The site on the enamine deaminase RidA from Planctomycetota poses a mixed chemical problem. Nonpolar side chains from its helices and strands lie among acidic and basic groups, and a strand edge offers backbone hydrogen bonds, so a partner has to cover greasy surface while accommodating the polar groups around it.

Target sequence: MAKKVQKKYTLKDLDKMSIDEAQKLPFAERDMLLDLVLADGRKVGGKQPARQVGLMCDWFEEDAARLQKIKAVKICCGGFIPIDSTGEVPTLDPKGQFKLVFENIKNAIKKAGTNMDRIVNALIFMKNIDYWGQMNDVYRKYIRCSPTRAAIGCQDLNKSYQIEVVNLFAYKVAK

Starting design, a minibinder of 70 residues: MSRQMKLLRNYLLIVRSIREVNFPGTKEVLEATDREFRRLDKELKEGKLPDRVIISFEVKGIKAISDMNF

Folding the sequences together gives this model.
Amino acid sequence: MAKKVQKKYTLKDLDKMSIDEAQKLPFAERDMLLDLVLADGRKVGGKQPARQVGLMCDWFEEDAARLQKIKAVKICCGGFIPIDSTGEVPTLDPKGQFKLVFENIKNAIKKAGTNMDRIVNALIFMKNIDYWGQMNDVYRKYIRCSPTRAAIGCQDLNKSYQIEVVNLFAYKVAK
Amino acid sequence: MSRQMKLLRNYLLIVRSIREVNFPGTKEVLEATDREFRRLDKELKEGKLPDRVIISFEVKGIKAISDMNF
């Protein structure tokens, strides 16, 4: 089977790339562009990625091998869900679940050796997007740096979860 | 980081995250995301893009809100 030759991109290429140009690329190439952007310019203590904390991210080292040359670390590969230290969902109240998820993120980021001010992004899945305002009120108590985020209303969350936060990256801290 | 690079980064992060979850309606949300980002790209080139942008859309009953810095 013939091996594909993929175009190598530079940061200068990305500085000039329009959204239309990016949208014509296969997803695999878009993923390579993102890895390059996440590797850009930050001085970080470039030791191994911080260990996963919490119940859902014990394969963090596998992602680290894929991401070894970028300056951001993926904090959680599965998702942050509203579970307590026993792994149970202690409340069905949406606001209570928002607090718990952001507390779980805070704890995971601390154990990863970085801090909430270095968060790059958050994709927030919400069972009911009408609670976005209440979610945002809780969010702002934990995250002050205004990272890129998106919130999506989605009926496919586990019936007990009102919120899940996925694909969370944070820039490494220099040692 | 230039504003053009921030636009590209924001786009790539959001698209990758939506695609990784792969929920019912992912295709429609990605298409709407693509349209919104083409609009933002035009606004940036015209000097009309604010430093912070909130976009929202609804497609097939799925509501999405993106909150981004440029």
């Amino acid at each position: 089977m013939a091996k594909k030759v993929q175009k190598k991109y530079t940061l200068k290429d990305l500085d000039k790339m329009s959204i239309d140009e990016a949208q014509k690329l296969p997803f695999a190439e878009r993923d390579m562009l993102l890895d390059l952007v996440l590797a850009d310019g930050r001085k970080v203590g470039g030791k191994q990625p911080a260990r996963q904390v919490g119940l859902m991210c014990d394969w963090f080292e596998e992602d680290a091998a894929r991401l070894q040359k970028i300056k951001a670390v993926k904090i959680c590969c599965g998702g942050f869900i509203p579970i307590d230290s026993t792994g149970e969902v202690p409340t069905l109240d949406p606001k209570g679940q928002f607090k718990l998820v952001f507390e779980n993120i805070k704890n995971a980021i601390k154990k990863a050796g970085t801090n909430m001010d270095r968060i790059v992004n958050a994709l927030i899945f919400m069972k009911n997007i009408d609670y976005w305002g209440q979610m945002n009120d809780v969010y702002r108590k934990y995250i002050r740096c205004s990272p890129t985020r998106a919130a999506i209303g989605c009926q496919d969350l586990n019936k007990s979860y009102q919120i899940e936060v996925v694909n969370l990256f944070a820039y490494k801290v220099a040692k | 980081m230039s504003r053009q690079m921030k636009l590209l980064r924001n786009y790539l992060l959001i698209v990758r995250s939506i695609r990784e979850v792969n929920f019912p309606g992912t295709k429609e949300v990605l298409e709407a995301t693509d349209r919104e980002f083409r609009r933002l790209d035009k606004e940036l080139k015209e000097g009309k893009l604010p430093d912070r942008v909130i976009i929202s859309f609804e497609v097939k009953g799925i509501k999405a809100i993106s909150d981004m810095n440029f």

The binder's first helix lies along the site, its second helix meets target Ile19 and Gln23, and its second strand pairs with the target strand running from Arg149 to Gly153. Every structure and every effect on binding described here is a computed prediction, not a measurement. Each design is made from, and compared with, the current lead, initially the starting design. Substitutions always refer to the binder.

Phe23Gln is predicted to bind worse. In the loop after the first helix, the phenylalanine rests against target Phe125, Ile152 and Cys154, whereas glutamine only grazes Cys154 and Gln155. A polar amide is presumably a poor substitute for an aromatic ring on this nonpolar patch. The starting design remains the lead.

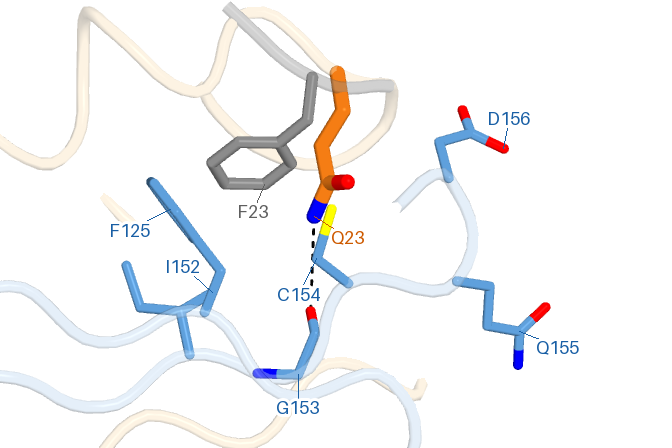
Phe23Gln near target Phe125, Ile152 and Cys154, with the old side chain in gray, the new one in orange and target residues in blue. Here and below, any dashes link polar atoms that lie close in one sampled model; some don't hold up in repeat predictions, and the text doesn't count them.

With Met1Phe, predicted binding is essentially unchanged. The N-terminal methionine only brushes target Val37 and Asp40, and phenylalanine settles against Val37. A nonpolar contact at a probably mobile chain end seems to be worth little, and the substitution is not kept.

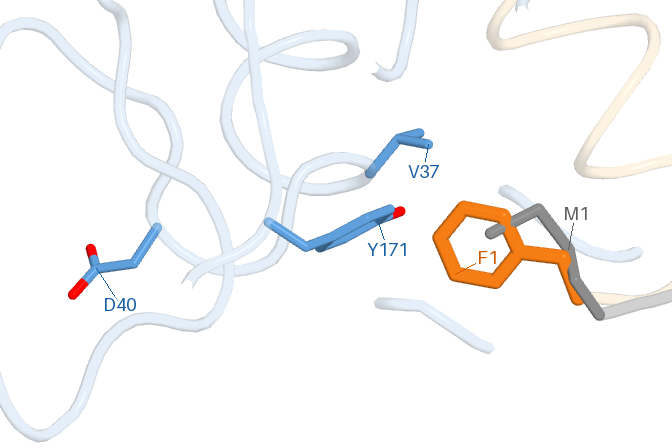
Met1Phe with target Val37, Asp40 and Tyr171.

Asp34Pro + Asp41Met ranks far worse. Both positions lie in the second helix, where binder Asp34 makes a backbone hydrogen bond to target Gln23 and binder Asp41 hydrogen-bonds to the backbone of target Ile19. The variant cannot be placed on the target with confidence, so its contacts are unknown. Proline may distort the helix, and methionine cannot reproduce the carboxylate's hydrogen bond, but the two effects cannot be separated. Both are discarded.

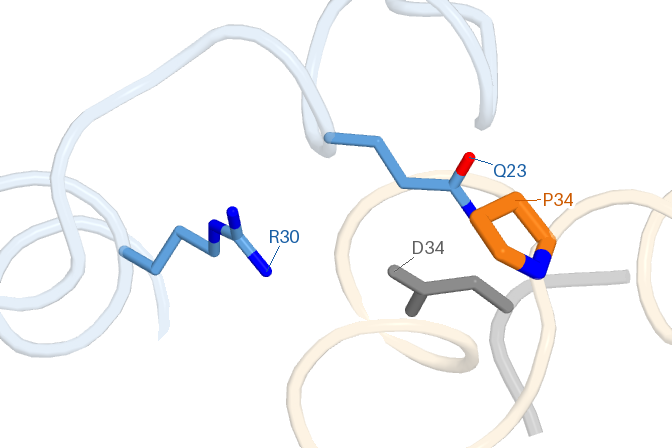
Asp34Pro, with the variant overlaid on the earlier design's pose, beside target Gln23 and Arg30.

Leu8Phe leaves the modelled interaction about as strong as before. This first-helix leucine touches target Leu14 and Met17, and the larger ring also reaches Ile19 and Ala22. Elsewhere, contacts are both gained and lost, the losses including the hydrogen bond from binder Ser2 to target Asp15. There appears to be room for a ring but no net reward, so leucine stays.

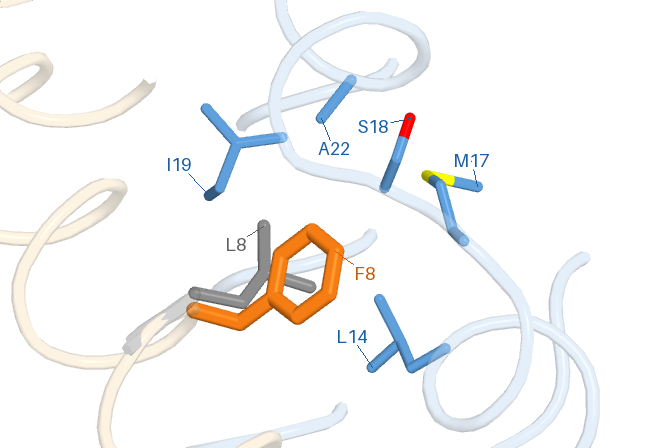
Leu8Phe among target Leu14, Met17, Ile19 and Ala22.

Met5Lys + Arg16Leu improves predicted binding. Both sit in the first helix. Lys5 gives up methionine's contact with target Leu11, keeps Leu14 and forms a salt bridge with Asp15. Binder Arg16 had a salt bridge with target Asp35 but lay near the positively charged target Arg66. Leucine loses both relationships and adds target Phe27 and Arg30 to the existing contacts with Asp31 and Leu34. Better charge pairing and wider nonpolar contact are both plausible causes, and neither substitution can be credited alone. The pair is carried forward in a new lead.

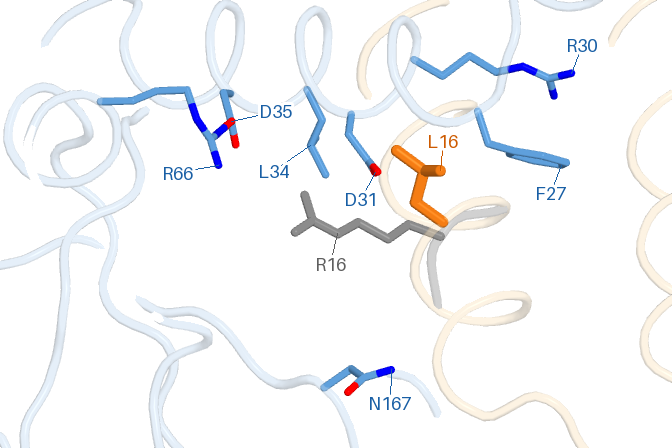
Arg16Leu with target Phe27, Arg30, Asp31, Leu34, Asp35 and Arg66.

Lys27Glu is expected to enhance affinity. Neither side chain at this second-helix position makes persistent contact with the target, so local contacts do not explain the result. Elsewhere, binder Leu13 gains target Phe169 and binder Val21 gains target Val166, while binder Lys63 loses its salt bridge with target Asp130. The charge reversal may act indirectly, through helix stability or overall electrostatics. This design becomes the current lead.

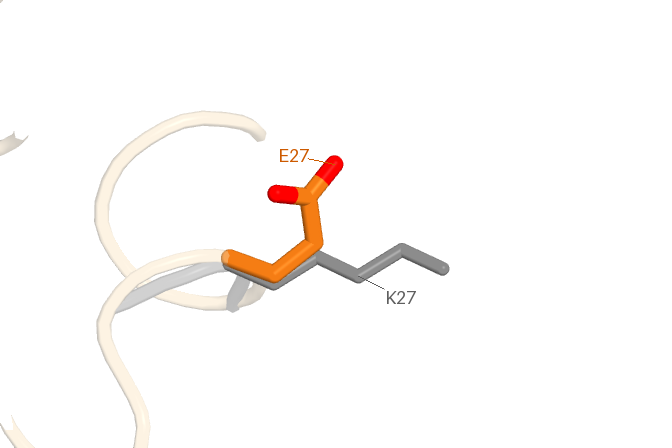
Lys27Glu, with no target residue near enough to be drawn.

The modelled interaction gets weaker with Lys5Asp. Aspartate still touches target Leu14 and Asp15, but the salt bridge with Asp15 gives way to two neighbouring negative charges. Repulsion is the likely cost, and a new salt bridge between binder Arg9 and target Asp40 evidently does not offset it. Lys5 is retained.

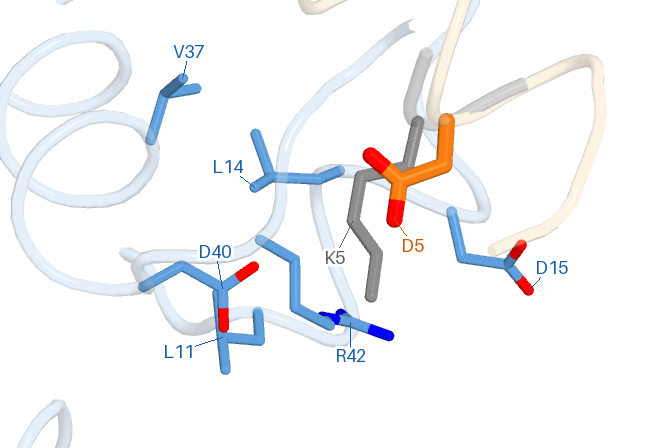
Lys5Asp near target Leu14, Asp15 and Asp40.

Phe23Pro greatly reduces predicted binding. In the current lead, the loop phenylalanine spans target Phe125 and Ile152, but proline reaches only Phe125. Its small ring covers less of the patch and may also constrain the loop. The lead is unchanged.

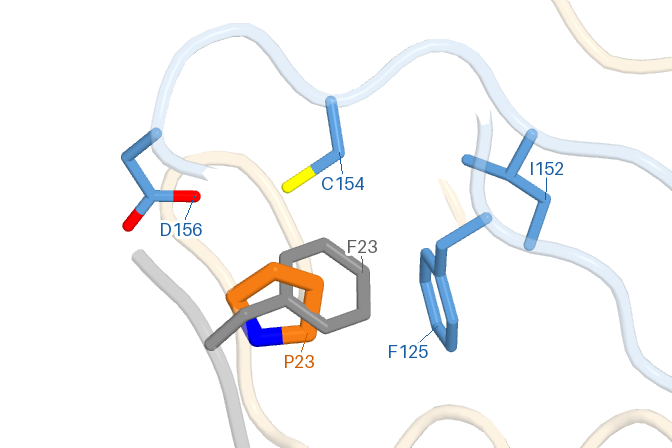
Phe23Pro beside target Phe125 and Ile152.

Phe23Leu is predicted to bind much worse. Leucine likewise keeps target Phe125 and loses Ile152, with no contact changes elsewhere. Because leucine is nonpolar and lacks proline's backbone restriction, hydrophobicity alone appears insufficient here, and the reach and flat face of the aromatic ring probably matter. Phenylalanine stays.

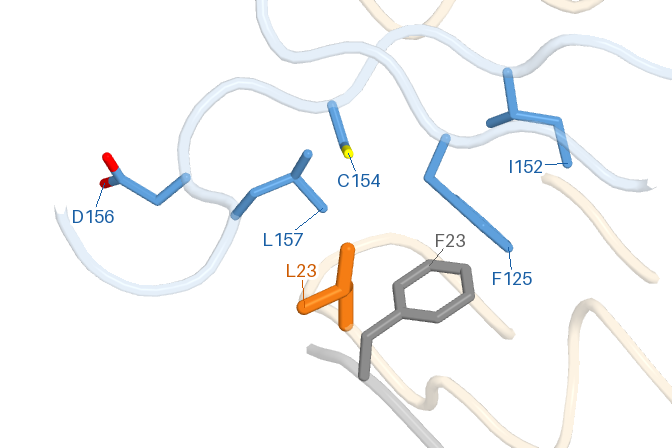
Phe23Leu with target Phe125, Ile152 and Cys154.

For Phe23Pro + Glu43Leu, the modelled interaction is far weaker. Proline again contacts target Phe125 without Ile152, and position 43, in the second helix, has no lasting target contact as either residue. Proline alone already carries a large penalty, so it probably accounts for this one, and Leu43 provides no rescue. Neither is adopted.

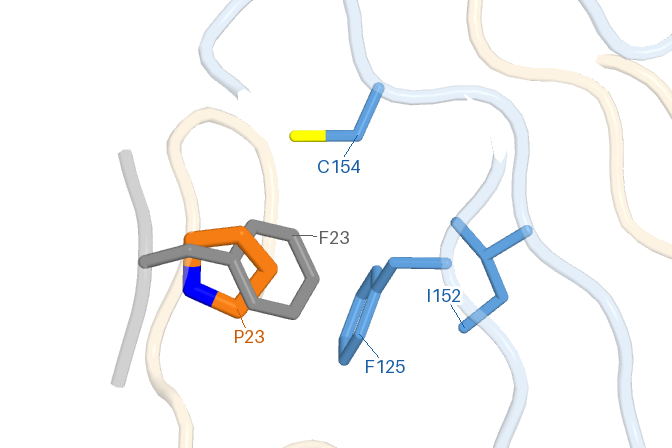
Phe23Pro, from the design that also carries Glu43Leu, near target Phe125, Ile152 and Cys154.

Arg19Tyr is expected to reduce affinity sharply. Both side chains at this first-helix position lie against target Phe27, so the local contacts leave the size of the loss unexplained. The binder's N-terminus does loosen, with Met1 leaving target Val37, and Ser2 and Gln4 leaving target Asp15. Arginine's charge may also suit the vicinity of target Asp31, with which it paired in the starting design, although that salt bridge is already absent from the lead. Arg19 is kept.

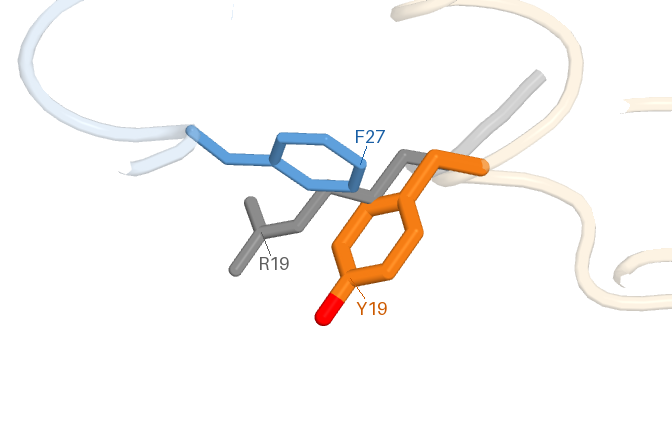
Arg19Tyr next to target Phe27.

Ser66Met ranks better. In the binder's second strand, serine scarcely reaches target Arg149 and Ala150, whereas methionine lies against Ala150. Binder Ile14 also gains contact with Ala150 and binder Arg9 hydrogen-bonds to target Tyr171, though some nonpolar contacts elsewhere are lost. The longer, flexible side chain probably fills space beside the paired strands and helps bury the small alanine. Met66 joins the current lead.

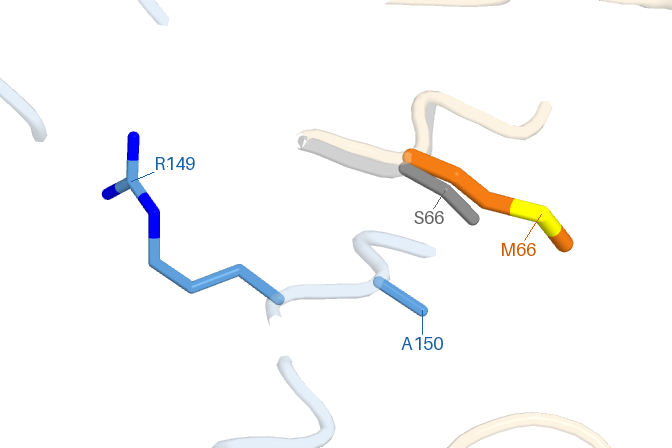
Ser66Met with target Arg149 and Ala150.

Predicted binding is about the same with Lys63Arg. Either residue in this second-strand position touches target Ile129 and forms backbone hydrogen bonding with Gly153, and arginine adds a salt bridge with Asp130. That ion pair may be too exposed to water to contribute much. The lead keeps lysine.

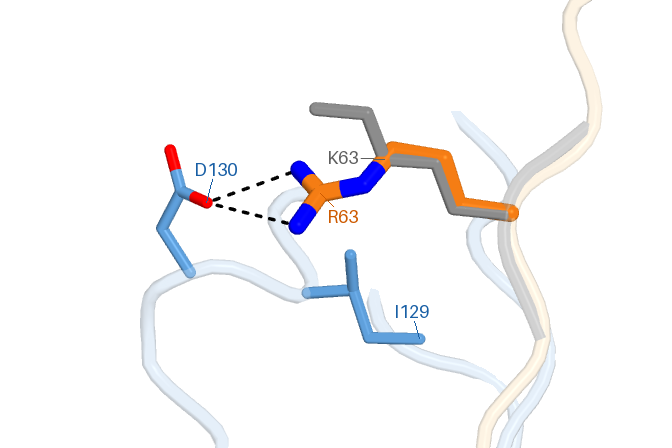
Lys63Arg beside target Ile129 and Asp130.

Leu16Val + Phe23Leu reduces predicted binding. The shorter valine in the first helix keeps target Arg30, Asp31 and Leu34 but no longer reaches Phe27, and leucine in the loop again misses target Ile152. Binder Ser2 and Gln4 also lose their hydrogen bonds to the target. Phe23Leu was unfavorable by itself in an earlier lead, so the loss cannot be assigned to valine. Both substitutions are dropped.

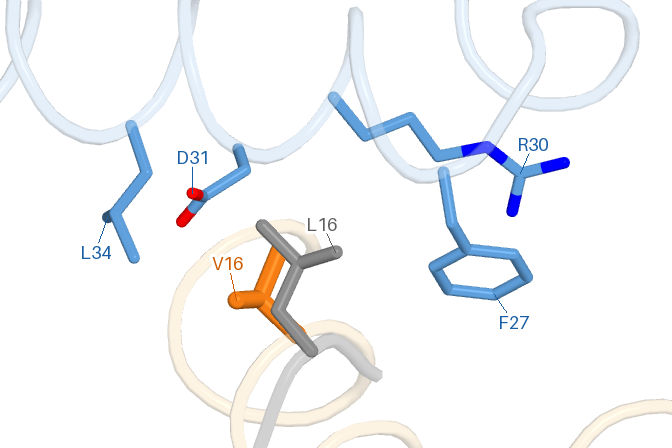
Leu16Val with target Phe27, Arg30, Asp31 and Leu34.

Asn69Gln ranks about level with the current lead. Near the end of the second strand, the extra methylene turns a glancing approach to target Ser146 into a fuller contact. This peripheral gain seems to matter little, and asparagine remains.

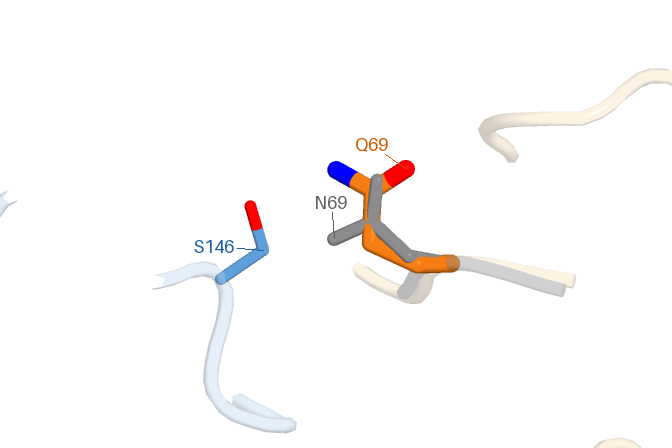
Asn69Gln near target Ser146.

The best design overall therefore carries Met5Lys + Arg16Leu + Lys27Glu + Ser66Met. It is predicted to bind far better than the starting design, and its interface is modelled with confidence.

Final sequence: MSRQKKLLRNYLLIVLSIREVNFPGTEEVLEATDREFRRLDKELKEGKLPDRVIISFEVKGIKAIMDMNF

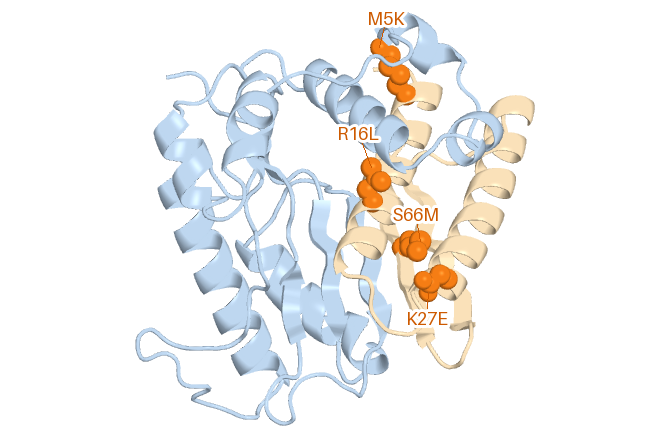
The final complex, with the target in pale blue, the binder in pale orange and side chains that differ from the starting design as orange spheres.

The predictions favor a binder that lays a largely nonpolar helix face across this site. Binder Leu8, Leu12, Leu13 and Ile14 cover target Leu14, Met17, Leu33, Leu34, Val120 and Ala150, and Leu16, introduced together with Lys5, extends this coverage to target Phe27. The clearest preference is for phenylalanine at binder position 23, spanning target Phe125 and Ile152, since glutamine, leucine and proline all rank worse. In the second strand, binder positions 63, 65 and 67 supply the backbone pairing, and methionine is preferred to serine at position 66, over target Ala150.

Among the charged positions, the predictions favor lysine over aspartate at binder position 5, facing target Asp15 and Asp40, and arginine over tyrosine at position 19. They also favor glutamate over lysine at position 27, for reasons the contacts do not reveal. Binder Asp34 and Asp41 hold the second helix against target Gln23 and Ile19 and are best left in place, although they were only tested together. The changes to avoid are a smaller or polar side chain at position 23, an acid beside target Asp15, and proline at position 34 combined with methionine at 41. The larger side chains tried at binder positions 1, 8, 63 and 69 add contacts without a predicted benefit.